The surface this binder covers is a short helical stretch and its flanking loops on a DUF4327 family protein from Oscillatoriales, mixing hydrophobic side chains with charged ones. The binder is an antibody Fv, numbered sequentially along each chain. Nothing here has been assayed: structures and effects on binding are all model predictions.

Target: MIPTVTHPMVKLQRQVRSLVDSKIIKTTDRIWKISLLYGEEWAHWKQELLEFGFTMQDTIGDLLAVEAWDEE

Starting design: VH: EVQLQQSGTVLARPGTSVKMSCKASGYTFTIYAMHWVKQRPGQGLEWIGSINLESGGANYKQKFKGKAKLTAVTSASTAYMEVNSLTNEDSAVYYCTRLGLSSEDDYWGQGTLVTVSA VL: DIQMTQTTSSLSASLGDRVTIGCRASQDVENDVNWYQQKPDGAVRLLIYYADNLRSGVPSRFSGSGSGTHFSLTISNLEQEDIGTYFCHQLDYEPPTFGSGTKLEIK

A model of the two together, with the target as the first chain:
């Protein structure tokens, strides 16, 4: 098996999962709350999430449940 | 224990700028965003914006873009807010806070009073 | 922006009373509402998070209830130290917004 290249959105998922594990946010929180933690770089992540089909009112749990990002 | 210590009262003239500080202790400064909140005399609380203390990136409520500037010096565990072009509308108490977004871990500074008068 | 309305701007009550402070959201914010106390000296602290969870260290005479658009904070057995202004705060919609506040005084 050739190792797969980590999709950039998987990196976002890992960062968000770490925040949930640290109890800073919950999986029931809305995705927009991440903006309170990321400042200017959030605009890039927001655009990527919208293009994938998320809304800012979807939950962090919905974000963390994505297993494949290949279709962007 | 978590503490947020804010700088002292400012008496300022219209058209000038003020820069206030918020020194954090009792936790790892860069893990949590710092938020700022405005309260005009006899009025409620209004969220200004937040700063990511690892990256230095800030997010602002639209009305405060260009009016307020959030910065931090991580080696000093201190966040700053600068308010420019002061008018009497800027006379307020300004709080720094580590907001408990989804938890009870919520901490506020004591507030900085800014009074703008000619 | 979500409007958080506290129609009672000030409230006077006697020691030992049960006091209820209301807060209405302009649209459904589920249970993502916190309650804050601001003491007369300006100090602010969280009392209740996620509508009905009491923060550790806050007296059990404080309680919160509600969901959707209607929320309340109840103080049973009112004490002198409860003087202050109480704010609700929603975090379901960006930007996060506070209520206008209810000032509580002791007769």
């Amino acid at each position: 098996m050739i190792p797969t290249v980590t999709h950039p959105m998987v990196k976002l998922q890992r960062q968000v999962r770490s925040l949930v594990d640290s109890k800073i946010i919950k999986t029931t929180d809305r995705i927009w709350k991440i903006s309170l933690l990321y400042g200017e770089e959030w605009a890039h992540w927001k655009q990527e999430l919208l293009e994938f089909g998320f809304t800012m009112q979807d939950t962090i749990g919905d974000l963390l449940a994505v297993e494949a990002w290949d279709e962007e | 224990e978590v503490q947020l210590q804010q700088s002292g009262t400012v008496l300022a003239r219209p058209g000038t700028s003020v820069k206030m500080s918020c020194k954090a202790s009792g936790y790892t400064f860069t893990i949590y965003a710092m938020h700022w909140v405005k309260q005009r005399p006899g009025q409620g609380l209004e969220w200004i914006g937040s700063i990511n203390l690892e990256s230095g990136g800030a997010n602002y409520k639209q009305k405060f873009k260009g009016k307020a500037k959030l910065t931090a010096v991580t080696s000093a565990s201190t966040a700053y807010m600068e308010v420019n072009s002061l008018t009497n509308e800027d006379s307020a108490v300004y709080y720094c806070t580590r907001l408990g977004l989804s938890s009870e871990d919520d901490y506020w500074g004591q507030g900085t009073l800014v009074t703008v008068s000619a | 922006d979500i409007q958080m309305t506290q129609t009672t701007s000030s409230l006077s009550a006697s020691l030992g009373d049960r006091v209820t402070i209301g807060c209405r959201a302009s649209q459904d914010v589920e249970n993502d509402v916190n309650w804050y106390q601001q003491k007369p000296d300006g100090a602010v602290r969280l009392l209740i998070y996620y509508a009905d969870n009491l923060r550790s260290g806050v007296p059990s005479r404080f309680s919160g209830s509600g969901s959707g658009t209607h929320f309340s904070l109840t103080i049973s057995n009112l004490e002198q130290e409860d003087i202050g202004t109480y704010f609700c705060h929603q975090l379901d919609y960006e930007p996060p917004t506070f209520g206008s506040g209810t000032k509580l005084e002791i007769k």

Each round makes one mutation in the working design, the best so far, and is judged against it.

We begin with arginine in place of light-chain Pro96, which rests against target Trp32. Next to the working design, the variant is predicted to bind far worse. No reliable pose emerges; a long, charged side chain probably suits this aromatic contact poorly.

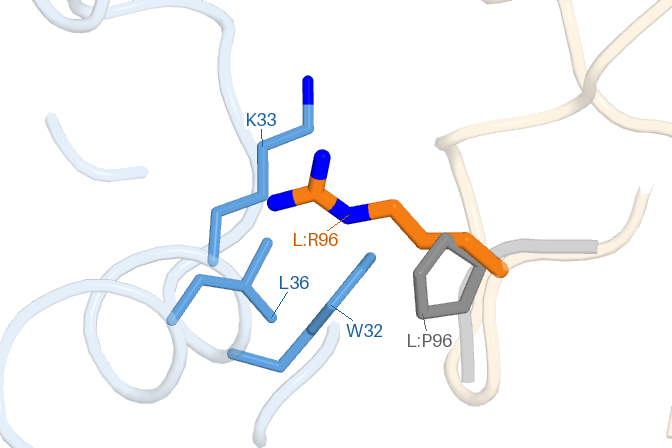
Arginine in place of light-chain Pro96, overlaid on the earlier pose near target Trp32, Lys33 and Leu36, with the old side chain gray, the new orange and target residues blue. Throughout, dashed lines are the polar contacts of just the one model drawn; the text follows the consensus of the predictions, so the two can differ.

Round two puts tyrosine in place of light-chain Asp92, which forms a salt bridge with target Arg30 and backbone hydrogen bonds to Trp32 and Gln57. The predicted verdict is improved binding, and this becomes the working design. The salt bridge goes, but the backbone bonds and packing on Arg30 remain, and heavy-chain Leu101 gains contact with target Lys33. An aromatic ring lying against arginine may more than repay the lost charge pair.

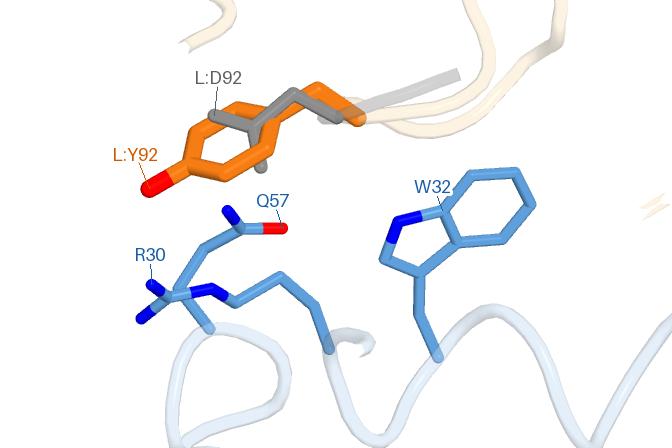
Tyrosine in place of light-chain Asp92, with target Arg30, Trp32 and Gln57.

Next comes serine in place of light-chain Tyr93, which leans on target Gln57. Think of this as a predicted downgrade. Serine only grazes target Trp32 and Gln57, and is probably too short to replace the ring's packing.

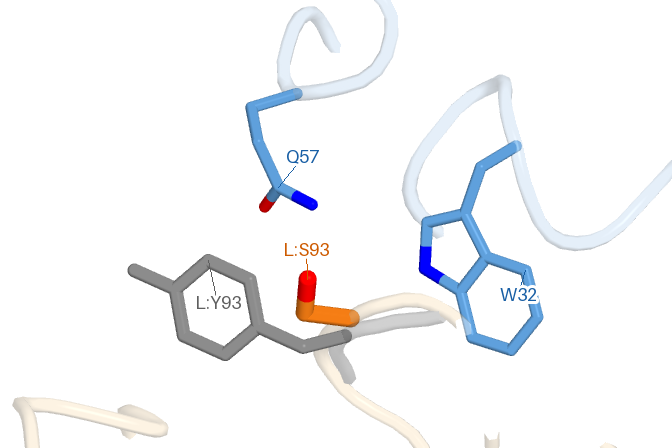
Serine in place of light-chain Tyr93, with target Trp32 and Gln57.

Round four tries glutamate in place of light-chain Asp32, which pairs with target Lys33 while lying near the like-charged Asp29. Predicted affinity falls sharply. Both charge interactions persist, but heavy-chain Leu101 loses target Lys33. The extra methylene may disturb the local fit.

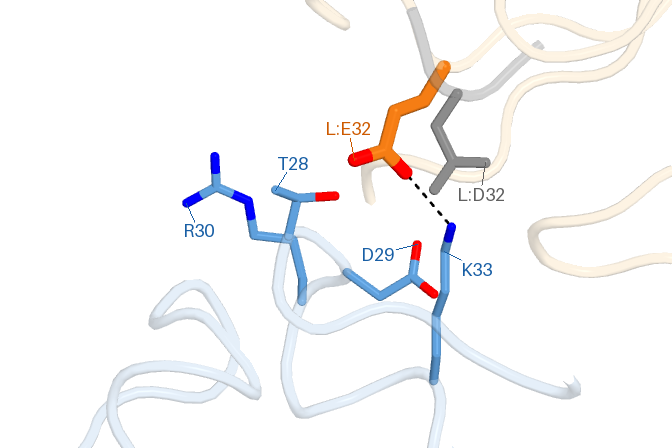
Glutamate in place of light-chain Asp32, with target Thr28, Asp29, Arg30 and Lys33.

Now consider proline in place of heavy-chain Leu53, a CDR-H2 residue with no steady target contact. Binding is presumably much reduced. Proline makes no steady contact either, yet heavy-chain Leu101 and Ser102 lose their packing on target Lys33 and Ile25, respectively. Its constrained backbone may reshape the loop, with effects further away.

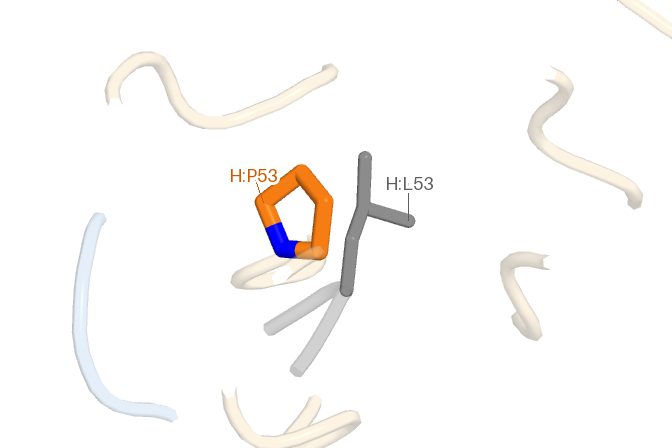
Proline in place of heavy-chain Leu53, with no target residue close enough to draw.

Round six puts tryptophan in place of heavy-chain Asn52, which hydrogen-bonds to the backbone of target Leu37 and touches Tyr38. The variant is predicted to bind worse than the working design. Tryptophan packs on Leu37 without the hydrogen bond, and heavy-chain Leu101 loses its hold on target Lys33. Bulk seems a poor substitute for that polar contact.

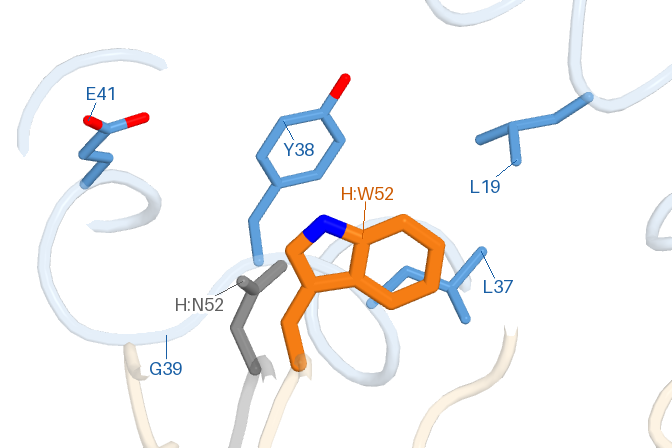
Tryptophan in place of heavy-chain Asn52, with target Leu37, Tyr38, Gly39 and Glu41.

Then comes isoleucine in place of light-chain Glu94, which lies against target Trp32. The computed verdict is greatly reduced binding. The model finds no dependable pose, so contacts cannot explain the loss, but a hydrophobic neighbor evidently does not guarantee that a hydrophobic replacement fits.

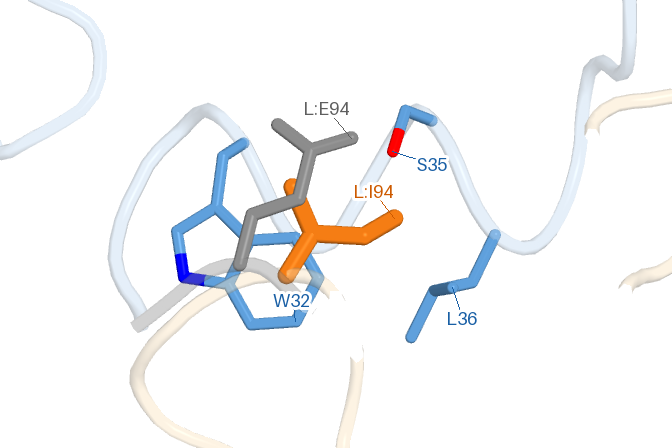
Isoleucine in place of light-chain Glu94, overlaid on the earlier pose near target Trp32, Ser35 and Leu36.

Round eight introduces tryptophan in place of heavy-chain Ser50, which in the working design only brushes target Leu36. Count this as a predicted upgrade, and it is carried forward. Tryptophan packs on target Ser35 and Leu36 and hydrogen-bonds to the backbone of Ser35 and Tyr38, probably filling space that serine leaves empty.

The surroundings adjust too. Heavy-chain His35 and Ser102 gain hydrogen bonds to the target backbone at Leu36 and Ile24, respectively. Light-chain Leu91 takes over packing on target Lys33 from heavy-chain Leu101, while heavy-chain Trp47 leaves target Leu36.

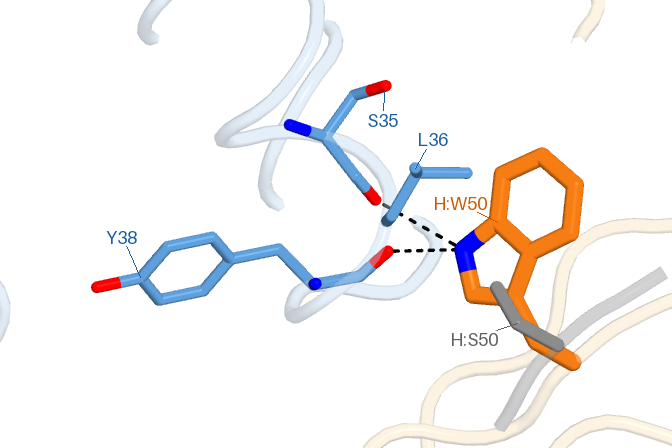
Tryptophan in place of heavy-chain Ser50, with target Ser35, Leu36 and Tyr38.

In this new setting, round nine revisits tryptophan in place of heavy-chain Asn52, still bonded to target Leu37 and touching Tyr38. Predicted affinity drops steeply. The ring keeps only the Tyr38 contact, heavy-chain Trp50 loses its packing on target Ser35, and heavy-chain Ser102 loses target Ile24 and Ile25. Two nearby tryptophans may crowd each other, compounding the missing hydrogen bond.

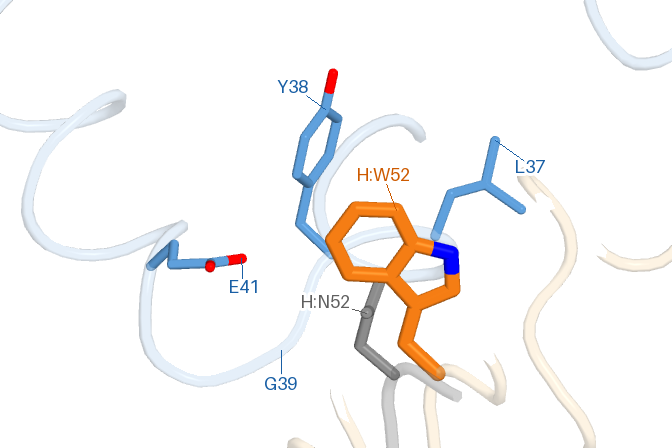
Tryptophan in place of heavy-chain Asn52, with target Leu37, Tyr38, Gly39 and Glu41.

Round ten returns to glutamate in place of light-chain Asp32, the partner of target Lys33 and neighbor of Asp29. With it, modelled binding is greatly reduced. Glutamate now forms salt bridges with both target Arg30 and Lys33, but the pose shifts. Despite some new contacts, heavy-chain Ala33 and His35 lose target Leu37 and Leu36. An added salt bridge apparently cannot make up for that displacement.

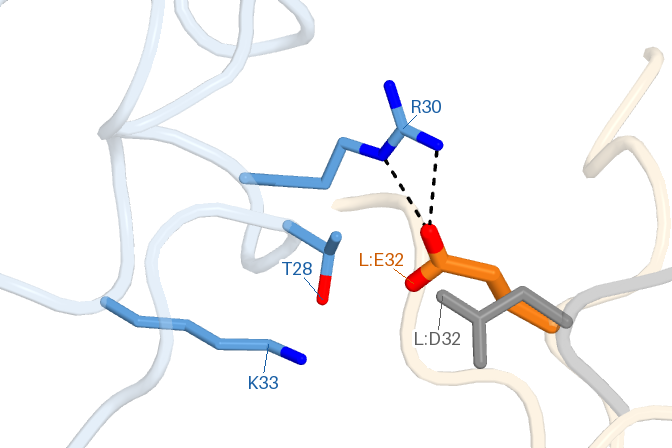
Glutamate in place of light-chain Asp32, with the old binder overlaid on the new pose near target Thr28, Arg30 and Lys33.

Next is phenylalanine in place of light-chain Leu91, which sits against target Lys33. Beside the working design, the variant is expected to bind far worse. It yields no trustworthy pose; perhaps the rigid ring is too large for this spot.

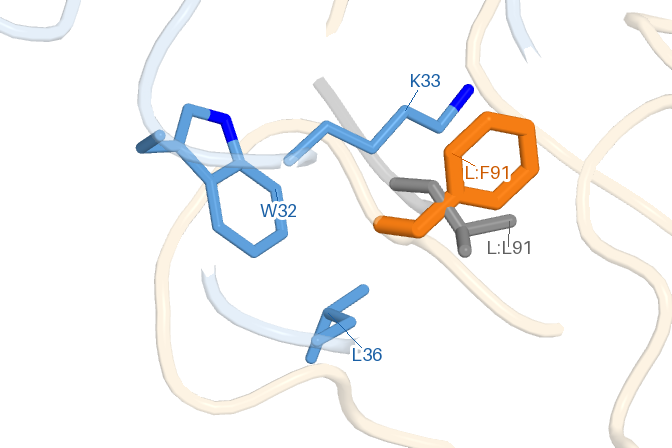
Phenylalanine in place of light-chain Leu91, overlaid on the earlier pose near target Trp32, Lys33 and Leu36.

Round twelve puts tryptophan in place of heavy-chain Tyr32, a CDR-H1 residue touching target Ile24. The modelled verdict is improved binding, and the working design keeps it. The new ring packs on target Leu37 instead, plausibly giving better cover to a leucine already held by heavy-chain Ala33 and Leu101.

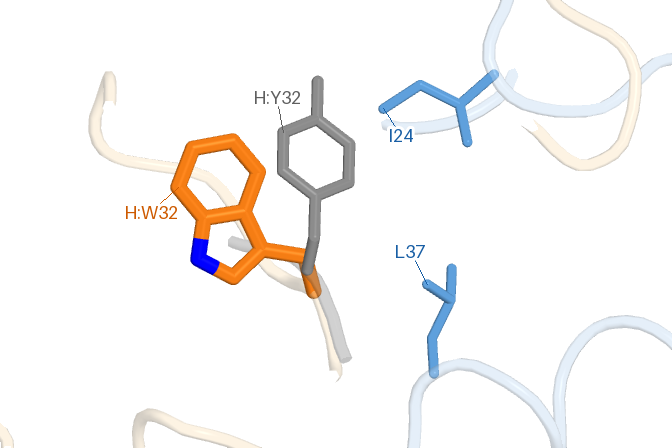
Tryptophan in place of heavy-chain Tyr32, with target Ile24 and Leu37.

Next door comes lysine in place of heavy-chain Ile31, which has no lasting contact with the target. Read this as a predicted downgrade. Lysine finds no steady partner either, so the contacts leave the result unexplained.

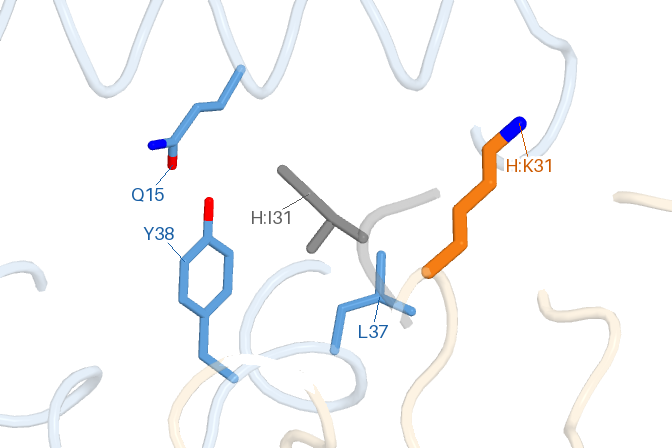
Lysine in place of heavy-chain Ile31, with target Gln15, Leu37 and Tyr38.

Round fourteen again tests tryptophan in place of heavy-chain Asn52, with its bond to target Leu37 and contact with Tyr38. Predicted affinity goes far down. Tryptophan packs on target Tyr38 and Gly39 and bonds to the Tyr38 backbone, but heavy-chain Trp50 and Asn59 lose their own bonds to that loop. Every attempt sacrifices the Leu37 hydrogen bond, suggesting that asparagine's small polar group matters.

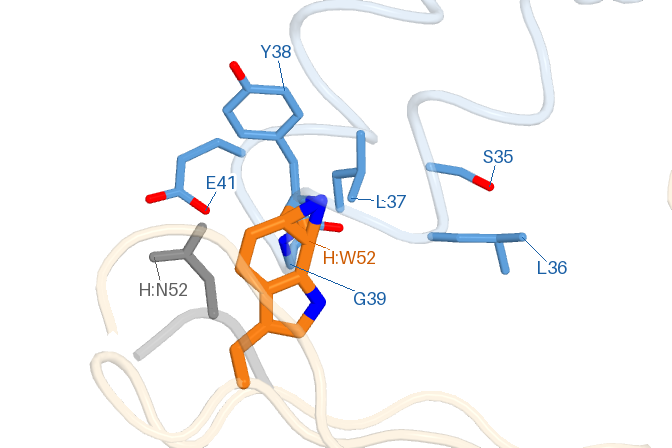
Tryptophan in place of heavy-chain Asn52, with target Ser35 through Gly39 and Glu41.

Now take asparagine in place of heavy-chain Gly57, which just skims target Gly39 and Glu40. Binding is presumably reduced. Asparagine packs on both, and heavy-chain Ser102 gains target Lys26, but heavy-chain Leu101 loses target Ile25. Added contact at the edge may come at the expense of hydrophobic packing.

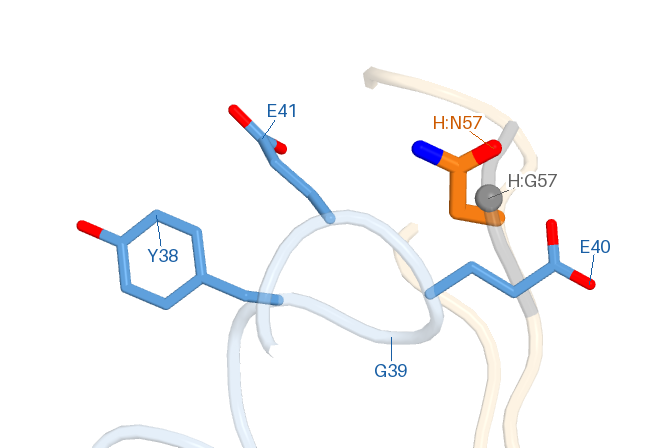
Asparagine in place of heavy-chain Gly57, with target Tyr38, Gly39, Glu40 and Glu41.

Round sixteen applies glutamate in place of light-chain Asp32, still paired with target Lys33 and close to Asp29. Against the working design, the variant is predicted to bind far worse. The charge interactions survive, but heavy-chain Leu101 loses target Ile25 and light-chain Leu91 loses target Lys33. In all three settings, the longer acid seems to unsettle packing elsewhere.

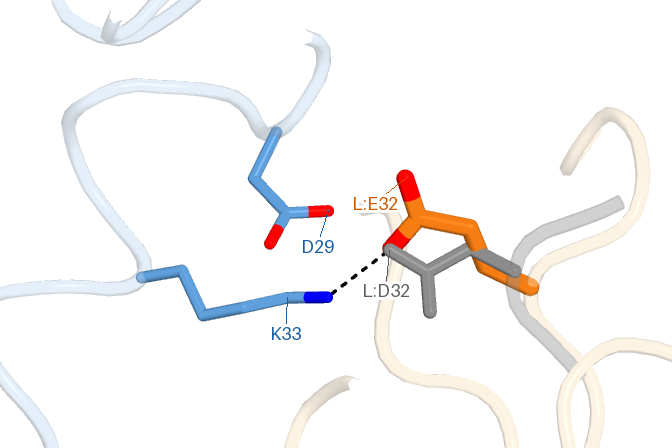
Glutamate in place of light-chain Asp32, with target Asp29 and Lys33.

The best design is that of round twelve, with tyrosine in place of light-chain Asp92 and tryptophan in place of both heavy-chain Ser50 and Tyr32. It is predicted to bind far better than the start, with moderate confidence in the modelled interface.

Final design: VH: EVQLQQSGTVLARPGTSVKMSCKASGYTFTIWAMHWVKQRPGQGLEWIGWINLESGGANYKQKFKGKAKLTAVTSASTAYMEVNSLTNEDSAVYYCTRLGLSSEDDYWGQGTLVTVSA VL: DIQMTQTTSSLSASLGDRVTIGCRASQDVENDVNWYQQKPDGAVRLLIYYADNLRSGVPSRFSGSGSGTHFSLTISNLEQEDIGTYFCHQLYYEPPTFGSGTKLEIK

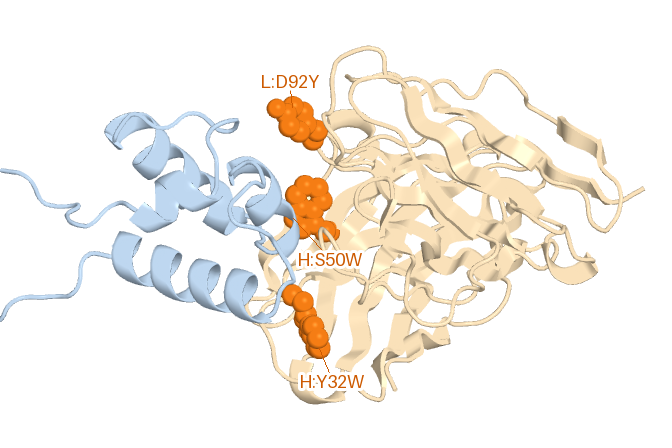
The final complex, with the target pale blue, the binder pale orange and the side chains that differ from the start as orange spheres.

What does this target want? The predictions favor broad packing around its Leu36 and Leu37, from heavy-chain Trp32, Trp50 and Leu101, together with hydrogen bonds to its backbone from heavy-chain His35, Trp50, Asn52 and Asn59. They favor aromatic light-chain Tyr92 and Tyr93 against target Arg30 and Gln57, and keeping light-chain Glu94 and Pro96 against target Trp32. Target Lys33 appears best served by the short acid of light-chain Asp32 and the moderate bulk of light-chain Leu91.

The predictions discourage larger side chains at light-chain 32, 91 and 96 or heavy-chain 52 and 57, as well as proline at heavy-chain 53 and lysine at heavy-chain 31. They favor added bulk only where it leaves the hydrophobic patch covered and the network of backbone hydrogen bonds in place.